# Fitting a minibinder to the molybdopterin synthase sulfur carrier subunit

The site on the molybdopterin synthase sulfur carrier subunit poses a problem of mixed chemistry. Its strands expose valine, isoleucine, leucine and phenylalanine among arginines and acidic residues, next to a glycine-rich tail. A binder has to cover the greasy side chains without stranding nearby charges and backbone groups away from water.

Target sequence: MTTIRVVLPAPLRTMVGLEREVDVTVQGEVTQRAVLDVLEREYPALLGTIRGRADGRRRAFIRFFACEEDLSHEDPDAPLPEAVVAGREPYIVLGAMAGG

Starting minibinder, 86 residues: SLKKVKIKATLTDEDGNEYELEQIATIDEDGGVVLFKKELTSKNGKKIENAVIDIDVKEGKAELLNRDTQEFIDLTVTIKELIELN

In silico complex, binder last:
Amino acid sequence: MTTIRVVLPAPLRTMVGLEREVDVTVQGEVTQRAVLDVLEREYPALLGTIRGRADGRRRAFIRFFACEEDLSHEDPDAPLPEAVVAGREPYIVLGAMAGG
Amino acid sequence: SLKKVKIKATLTDEDGNEYELEQIATIDEDGGVVLFKKELTSKNGKKIENAVIDIDVKEGKAELLNRDTQEFIDLTVTIKELIELN
């Protein structure tokens, strides 16, 4: 089990009652998909705000970032950077400016 | 599809602080650009460190995440140059 620090955009923090980052615990391989799957399971109000409900694809105005890199266009099943897995860096979801 | 671009822009916060950007970036088909800046200094000398900047070129808007405080700052974007590179 791996604990991942997740930073959400301000409107999404409000939807789930958070002020800062949230911890997400992933079993098995730590990928963007795995983190988002757990996040949406723990916070169902987020369903459809980050990924489309029907296709599971990143919504156009949503961006993913970690370790000084834009991960938005990376394979969602690729392992996350070691620093994220170790808890030294957060996984960041962006897109508050477009709503959602 | 992703494009490699040279972007030159002024980012302005709600207090009127202006931050200049000039760099190579990747822009997606929706006009999105995400950048990391170890340090960003306004013309007035206001400094923001450890910043992630999410730019919507089509809307002329951006948000800056201060990674130390986890606070977002809304920015207006004035594009000076946006040149597609090969």

All structures and changes in binding described here are predictions, not measurements.

At the start, binder Val34, Phe36 and Val52 gather around target Phe65. Binder Asp28 pairs with target Arg63 and, like binder Leu2, rests against target His73. Binder Asp54, Leu65 and Phe72 cover the patch formed by target Pro9, Ile92 and Leu94, while binder Arg67, Thr69 and Gln70 supply polar contacts.

Each trial mutates the incumbent, the best binder up to that point. Mutations carry forward only when the variant replaces it.

## Trial 1: E49K and D56L

Versus the incumbent, the E49K and D56L variant is predicted to bind worse. Binder position 49 has no lasting contact with either charge. Binder Leu56 reaches target Phe61, which the aspartate does not, and binder Arg67 picks up target Pro90. These added contacts do not explain the decline.

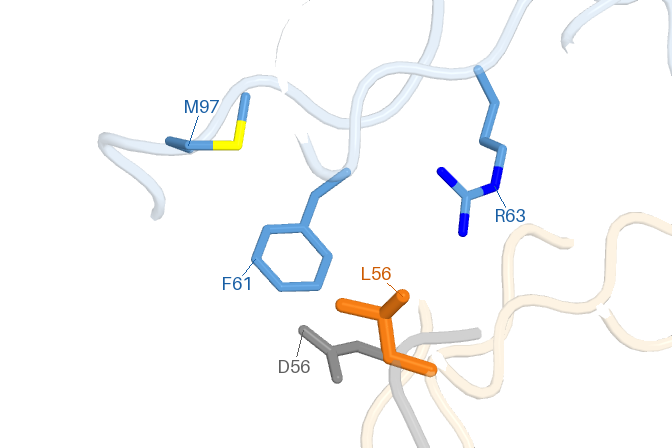
D56L with target Phe61, Arg63 and Met97; close-ups show the old side chain in gray, the new one in orange and target residues in blue. These views use one predicted model apiece and draw its polar contacts as dashes; the discussion ignores those that don't recur across predictions.

## Trial 2: D54V and Q70M

On this prediction, D54V with Q70M would make binding weaker. Binder Val54 keeps target Leu94 and adds Arg63. Binder Met70 meets target Val7 but gives up the glutamine's hydrogen bonds to target Arg13 and Glu21, and binder Thr69 releases target Arg20. The extra nonpolar contact may not repay the combined polar losses.

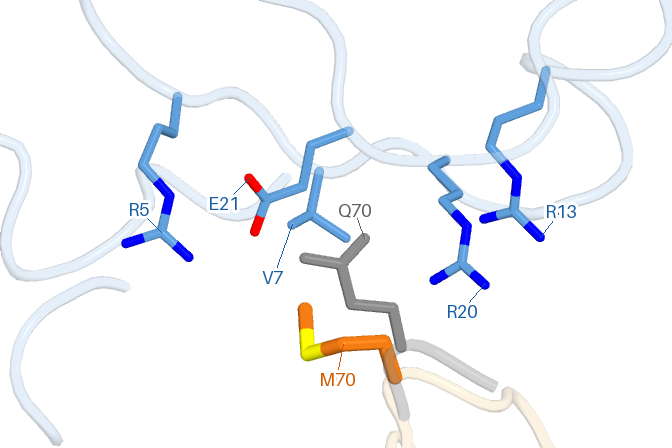
Q70M among target Arg5, Val7, Arg13, Arg20 and Glu21.

## Trial 3: F36Y and R67P

Per the model, binding after F36Y and R67P moves sharply downward from the incumbent. Beforehand, binder Phe36 lies against target Phe65 and Glu68, and binder Arg67 forms a salt bridge with target Glu89. The variant cannot be placed reliably, so its contacts are unknown. Proline could distort the binder loop, or the tyrosine hydroxyl could fit poorly.

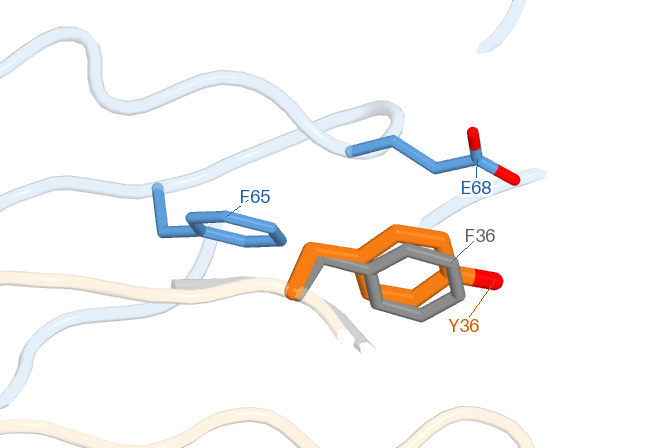
F36Y overlaid on the earlier pose, beside target Phe65 and Glu68.

## Trial 4: A62N and L65E

Against the incumbent, the A62N and L65E variant is expected to bind far worse. Binder Ala62 makes no regular target contact, whereas binder Leu65 leans on target Ile92. No dependable complex emerges for the variant. A carboxylate facing isoleucine is a plausible cost, although asparagine might also unsettle the binder strand.

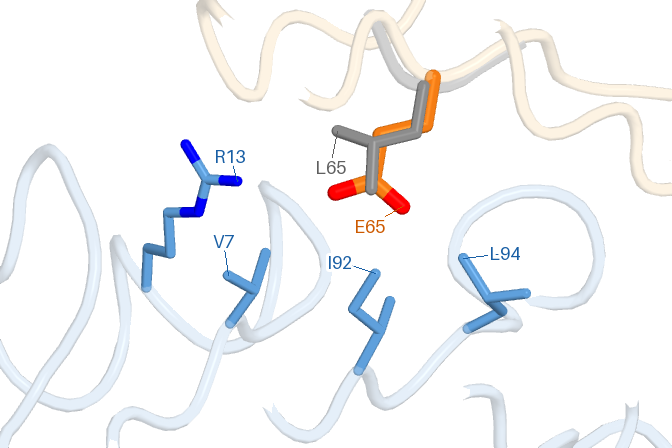
L65E superimposed on the earlier pose, with target Val7, Arg13, Ile92 and Leu94.

## Trial 5: L2F and V52I

As modelled, L2F with V52I would make binding much weaker. In the incumbent, binder Leu2 touches target His73 and binder Val52 touches target Phe65. Both mutations add bulk while staying hydrophobic, so crowding is possible, but the variant's position is too uncertain to show it.

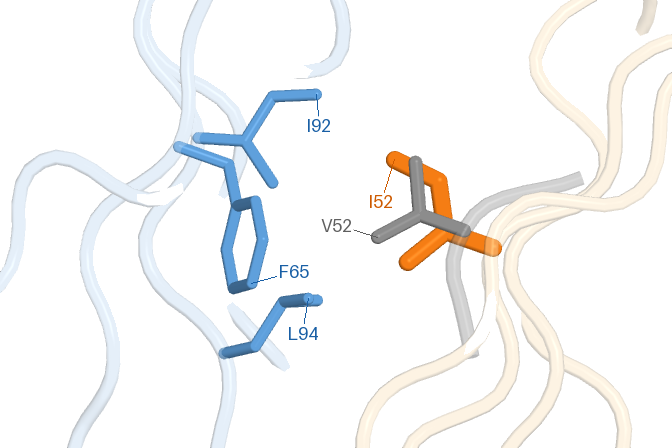
V52I near target Phe65, Ile92 and Leu94.

## Trial 6: D28F and Q70R

Computed binding after D28F and Q70R falls far below the incumbent's. There is no trustworthy arrangement to inspect, but phenylalanine cannot reproduce the salt bridge from binder Asp28 to target Arg63. Arginine at binder position 70 might pair with target Glu21, yet it could also be repelled by target Arg13 and Arg20.

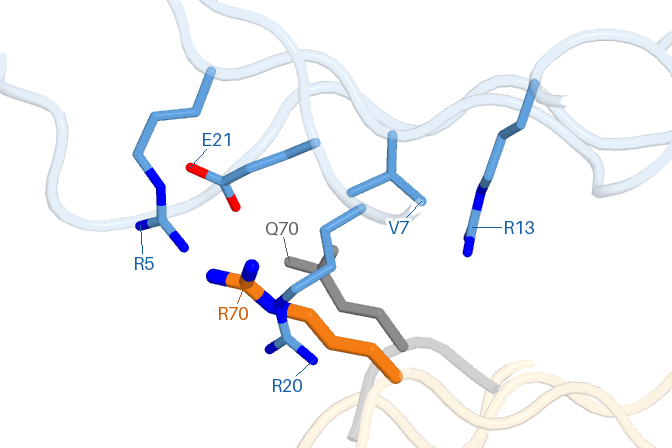
Q70R laid over the earlier pose, with target Arg5, Arg13, Arg20 and Glu21.

## Trial 7: R67L and F72W

Versus the incumbent, the R67L and F72W variant binds worse in the model. Binder Leu67 loses the salt bridge to target Glu89 and only grazes target Pro90 and Ile92. Binder Trp72 retains target Pro9 and Leu94 and adds Ala10. Contacts also change elsewhere: binder Asp54 pairs with target Arg63, while binder Val34 leaves target Asp70. The larger ring may be nudging the interface, but its effect cannot be separated from the leucine's.

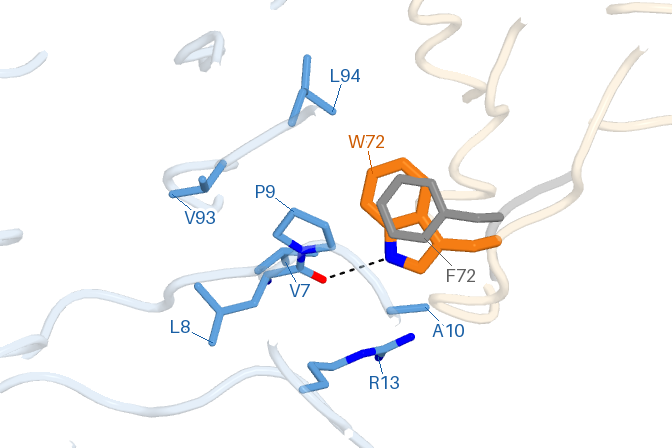
F72W with target Pro9, Ala10, Leu94 and their neighbors.

## Trial 8: D54G and E63L

On this prediction, D54G with E63L would weaken binding greatly. Binder Asp54 originally contacts target Leu94, and binder Glu63 skims target Gly95 and Ala96. The variant's placement is unresolved. Glycine removes a side chain and tends to destabilize strands, while leucine offers no side-chain hydrogen bond to the target's tail, so either could contribute.

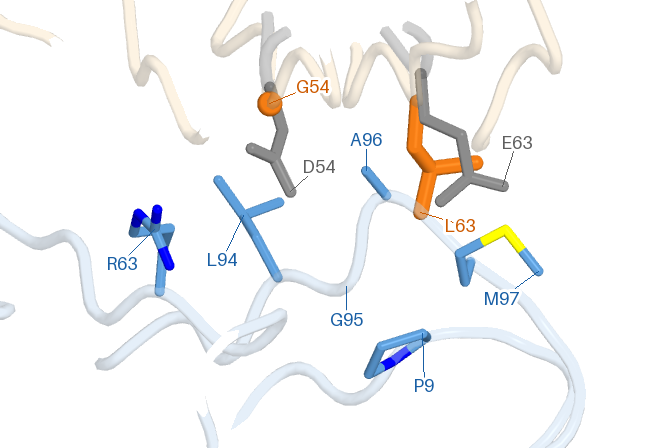
E63L and D54G near target Arg63, Leu94, Gly95 and Ala96.

## Trial 9: D30P and F36Y

Per the model, binding drops steeply from the incumbent after D30P and F36Y. Binder Asp30 sits in a loop at the fringe of target Ala60 and Arg63, and the variant yields no credible contacts to compare. F36Y has now appeared in two large losses. This casts suspicion on a hydroxyl near target Phe65, although a new proline accompanies it both times.

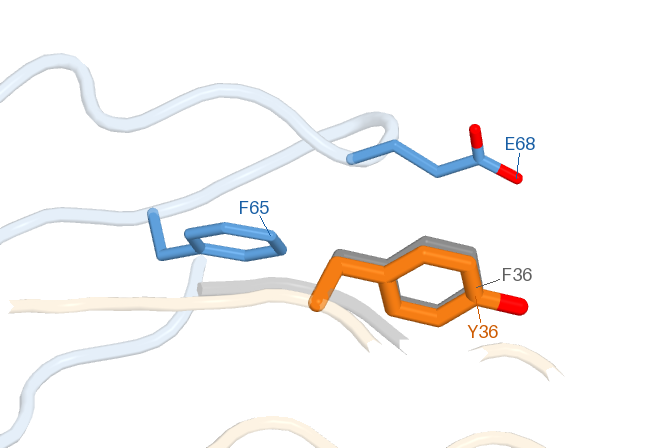
F36Y next to target Phe65 and Glu68.

## Trial 10: G32S and Q70Y

Compared with the incumbent, the G32S and Q70Y variant is predicted to bind worse. Binder Ser32 hydrogen-bonds to target Arg63, which the glycine hardly reaches. Binder Tyr70 keeps a hydrogen bond to target Glu21 and adds target Val7, but loses the link to target Arg13. Meanwhile target Leu94 exchanges binder Asp54 and Phe72 for Val34 and Val52. The new hydrogen bonds may come at the price of a poorer overall fit.

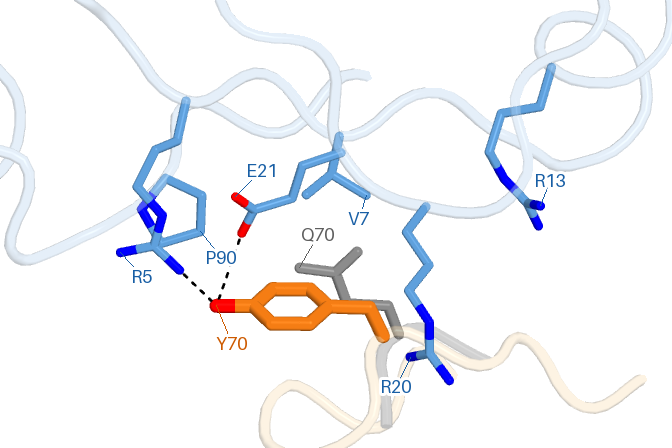
Q70Y amid target Val7, Arg13, Arg20 and Glu21.

## Trial 11: D54Y and L65Y

On this prediction, D54Y with L65Y would make binding much stronger, and the variant becomes the incumbent. Where the aspartate meets only target Leu94, binder Tyr54 spreads across target Phe61, Arg63, Leu94 and Gly95 and hydrogen-bonds to the Phe61 backbone. Binder Tyr65 keeps the leucine's contact with target Ile92 and extends to Val7.

Nearby, binder Glu63 gains a hydrogen bond to the backbone of target Gly95, and binder Phe72 reaches target Val7. The bonds from binder Thr69 to target Arg20 and from binder Gln70 to the target Glu21 backbone disappear. Tyrosine probably suits this surface because its ring covers nonpolar groups while its hydroxyl can meet backbone or water. Neither mutation can take the credit alone.

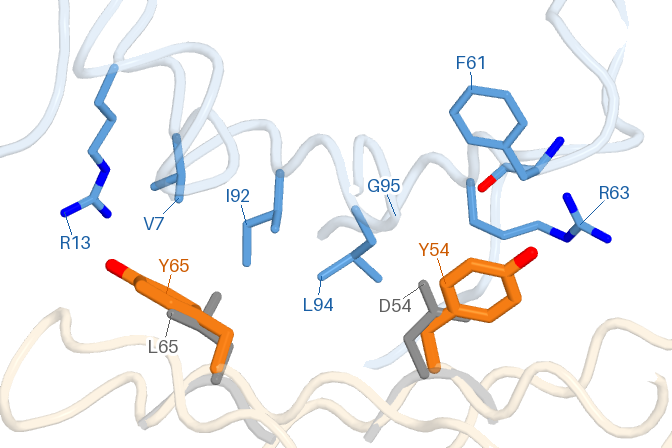
D54Y and L65Y with target Val7, Phe61, Arg63, Ile92, Leu94 and Gly95.

## Trial 12: Y65H and F72L

Modelled binding after Y65H and F72L moves far downward relative to the new incumbent. In that design, binder Tyr65 covers target Val7 and Ile92, and binder Phe72 covers target Val7, Leu8, Pro9 and Arg13. The variant has no well-defined position on the target. Shrinking both side chains plausibly leaves this shared patch underfilled.

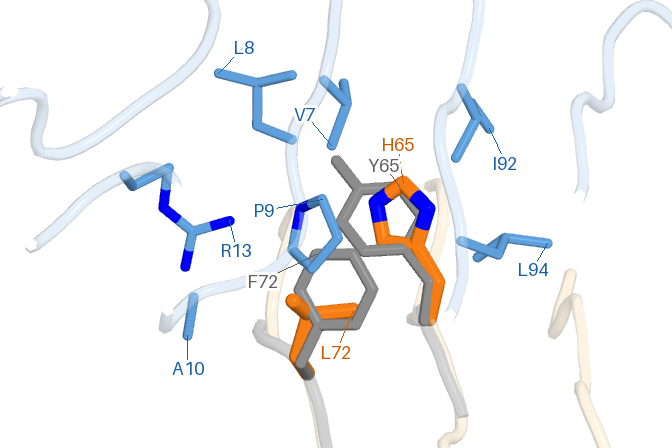
F72L and Y65H facing target Val7, Leu8, Pro9, Arg13 and Ile92.

## Trial 13: E63L and F72Y

Versus the incumbent, the E63L and F72Y variant is computed to bind far worse. Binder Leu63 loses the hydrogen bond to target Gly95. Binder Tyr72 gains one to the backbone of target Val93 but leaves target Val7 and Arg13, and binder Gln70 loses contacts with target Arg13 and Glu21. Satisfying the hydroxyl may pull the ring out of place, compounding the loss at the target's tail.

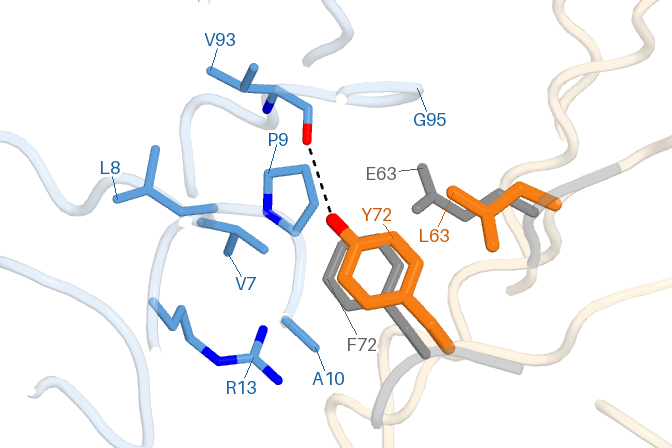
F72Y and E63L with target Val7, Pro9, Arg13, Val93 and Gly95.

## Trial 14: V34M and Y65E

As predicted here, V34M with Y65E would leave binding far weaker. Binder Val34 nestles among target Arg63, Phe65 and Asp70, where methionine may be too long. Glutamate at binder position 65 would put a charge by target Val7 and Ile92, echoing trial 4. Without a reliable structure for the variant, both explanations are tentative.

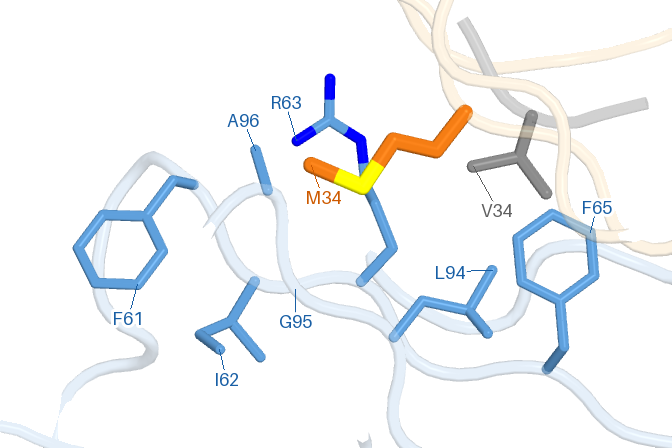
V34M near target Phe61, Arg63, Phe65 and Leu94.

## Trial 15: D30N and T69V

Per the model, D30N and T69V send binding far below the incumbent's. Neither original residue has much target contact, yet the binder shifts. Its Asn30 meets target Phe61, its Val69 brushes target Arg20, and its Leu2, Thr26 and Gly32 engage target Arg63. In exchange, binder Asp28 leaves target His73 and binder Val34 leaves target Asp70. These loop residues may help set the binder's orientation.

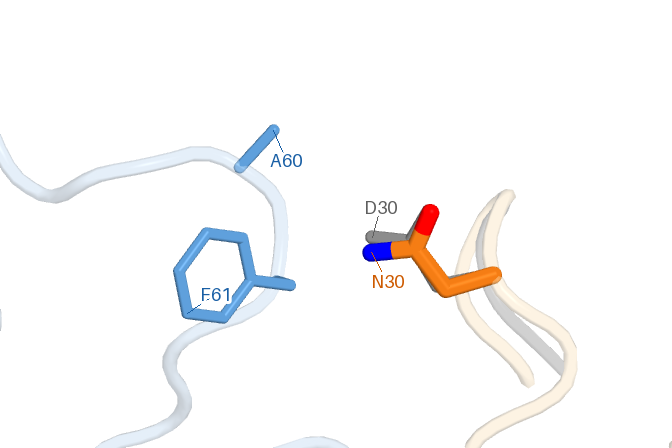
D30N beside target Ala60 and Phe61, with the old binder laid onto the new pose.

## Trial 16: Y65K and R67L

Against the incumbent, the Y65K and R67L variant is expected to bind much worse. The binder gives up both the ring over target Val7 and Ile92 and the charge that pairs with target Glu89. How the variant would sit is unclear, but flexible, charged lysine seems a poor substitute for tyrosine on this patch.

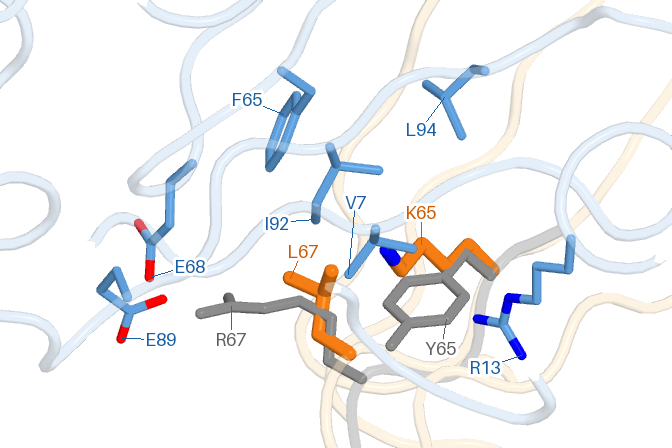
Y65K and R67L overlaid on the earlier pose, with target Val7, Glu89 and Ile92.

## Trial 17: Q70L and F72L

On this prediction, Q70L with F72L would make binding much weaker. Binder Gln70 hydrogen-bonds to target Arg13 and Arg20 and lies against Glu21, whereas leucine only glances off Arg20. Binder Leu72 touches target Pro9 and Ala10 but misses Val7, Leu8 and Arg13, and binder Tyr54 loses its packing against target Phe61. Hydrophobicity alone appears unable to replace this pairing of an amide and a flat ring.

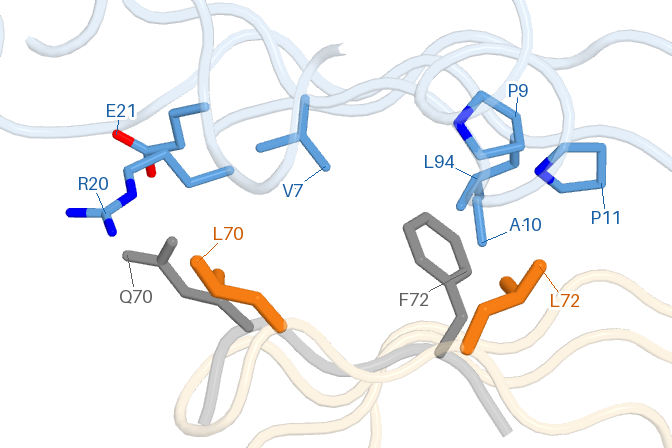
F72L and Q70L with target Val7, Pro9, Ala10, Arg20 and Glu21.

## Trial 18: L2Y and V52Y

Computed binding after L2Y and V52Y declines sharply from the incumbent. Rings replace the aliphatic side chains that meet target His73 and Phe65, and no convincing bound arrangement results. As in trial 5, binder positions 2 and 52 grow together, suggesting that at least one has little spare room.

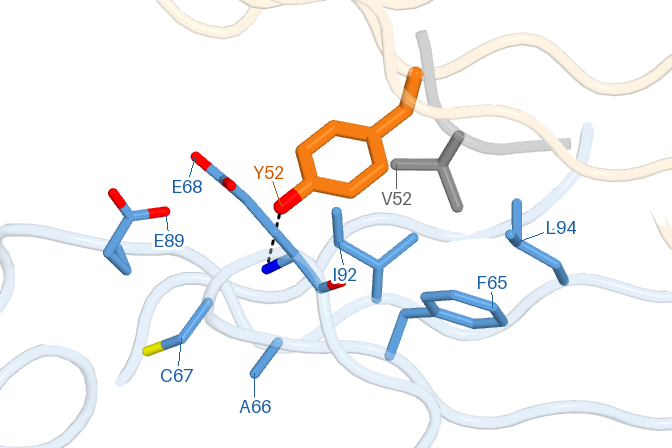
V52Y near target Phe65, Glu68, Ile92 and Leu94.

## Trial 19: E63Q and R67A

Versus the incumbent, the E63Q and R67A variant is predicted to bind better, and both mutations are kept. Binder Gln63 preserves the hydrogen bond to the target Gly95 backbone and now also packs against target Gly95 and Met97. A neutral amide may be easier to settle against this tail than a carboxylate. Binder Ala67 has no lasting contact, so the salt bridge to target Glu89 goes, as does the backbone bond from binder Gln70 to target Arg13. Both are dispensable here, although the gain cannot be assigned to one mutation.

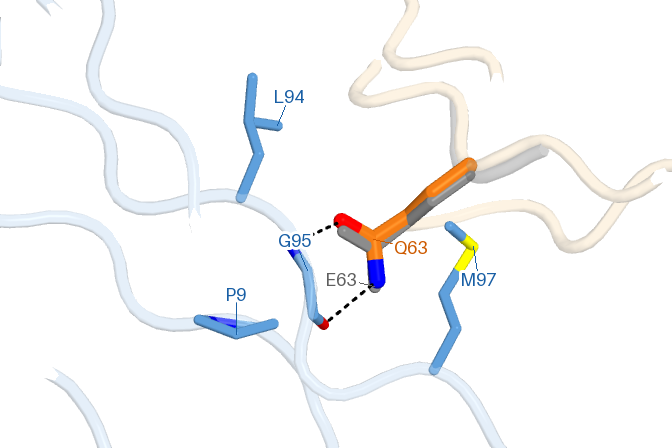
E63Q with target Pro9, Leu94, Gly95 and Met97.

## What the target asks of a binder

The best design overall carries D54Y, E63Q, L65Y and R67A. It is predicted to bind far better than the start, with a confidently modelled interface.

Final sequence: SLKKVKIKATLTDEDGNEYELEQIATIDEDGGVVLFKKELTSKNGKKIENAVIYIDVKEGKAQLYNADTQEFIDLTVTIKELIELN

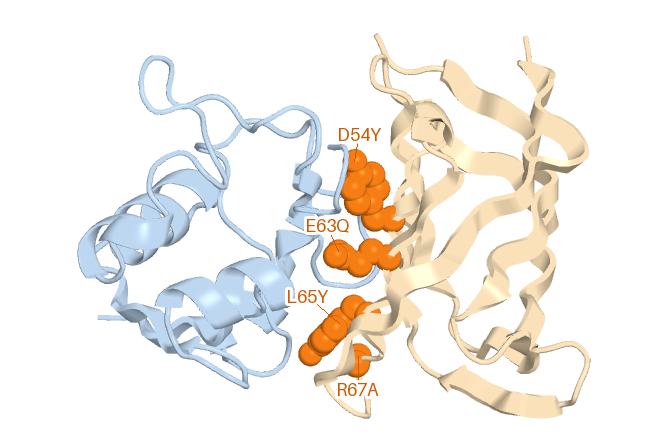
The final complex, with the target in pale blue, the binder in pale orange and side chains that differ from the start as orange spheres.

Because mutations always come in pairs, preferences at single positions are inferences. The predictions favor aromatic cover for the target's nonpolar surface: binder Tyr54 over target Phe61, Arg63, Leu94, Gly95 and Met97; binder Tyr65 over target Val7 and Ile92; and binder Phe72 over target Val7, Leu8, Pro9 and Arg13. Around target Phe65, they favor keeping the binder's compact Val34 and Val52 alongside its Phe36.

At the margins, they favor binder Gln63 and Lys61 hydrogen-bonding to the backbone of the target's tail, binder Gln70 beside target Glu21, and binder Asp28 paired with target Arg63 and joining binder Leu2 at target His73. Binder position 67 needs no charge.

The predictions argue against a charge at binder position 65, leucine at 63, replacing Gln70 or Phe72, extra bulk around target Phe65 and His73, and prolines in the loops bordering the interface. They also discourage pursuing a new contact at the expense of the packing around it.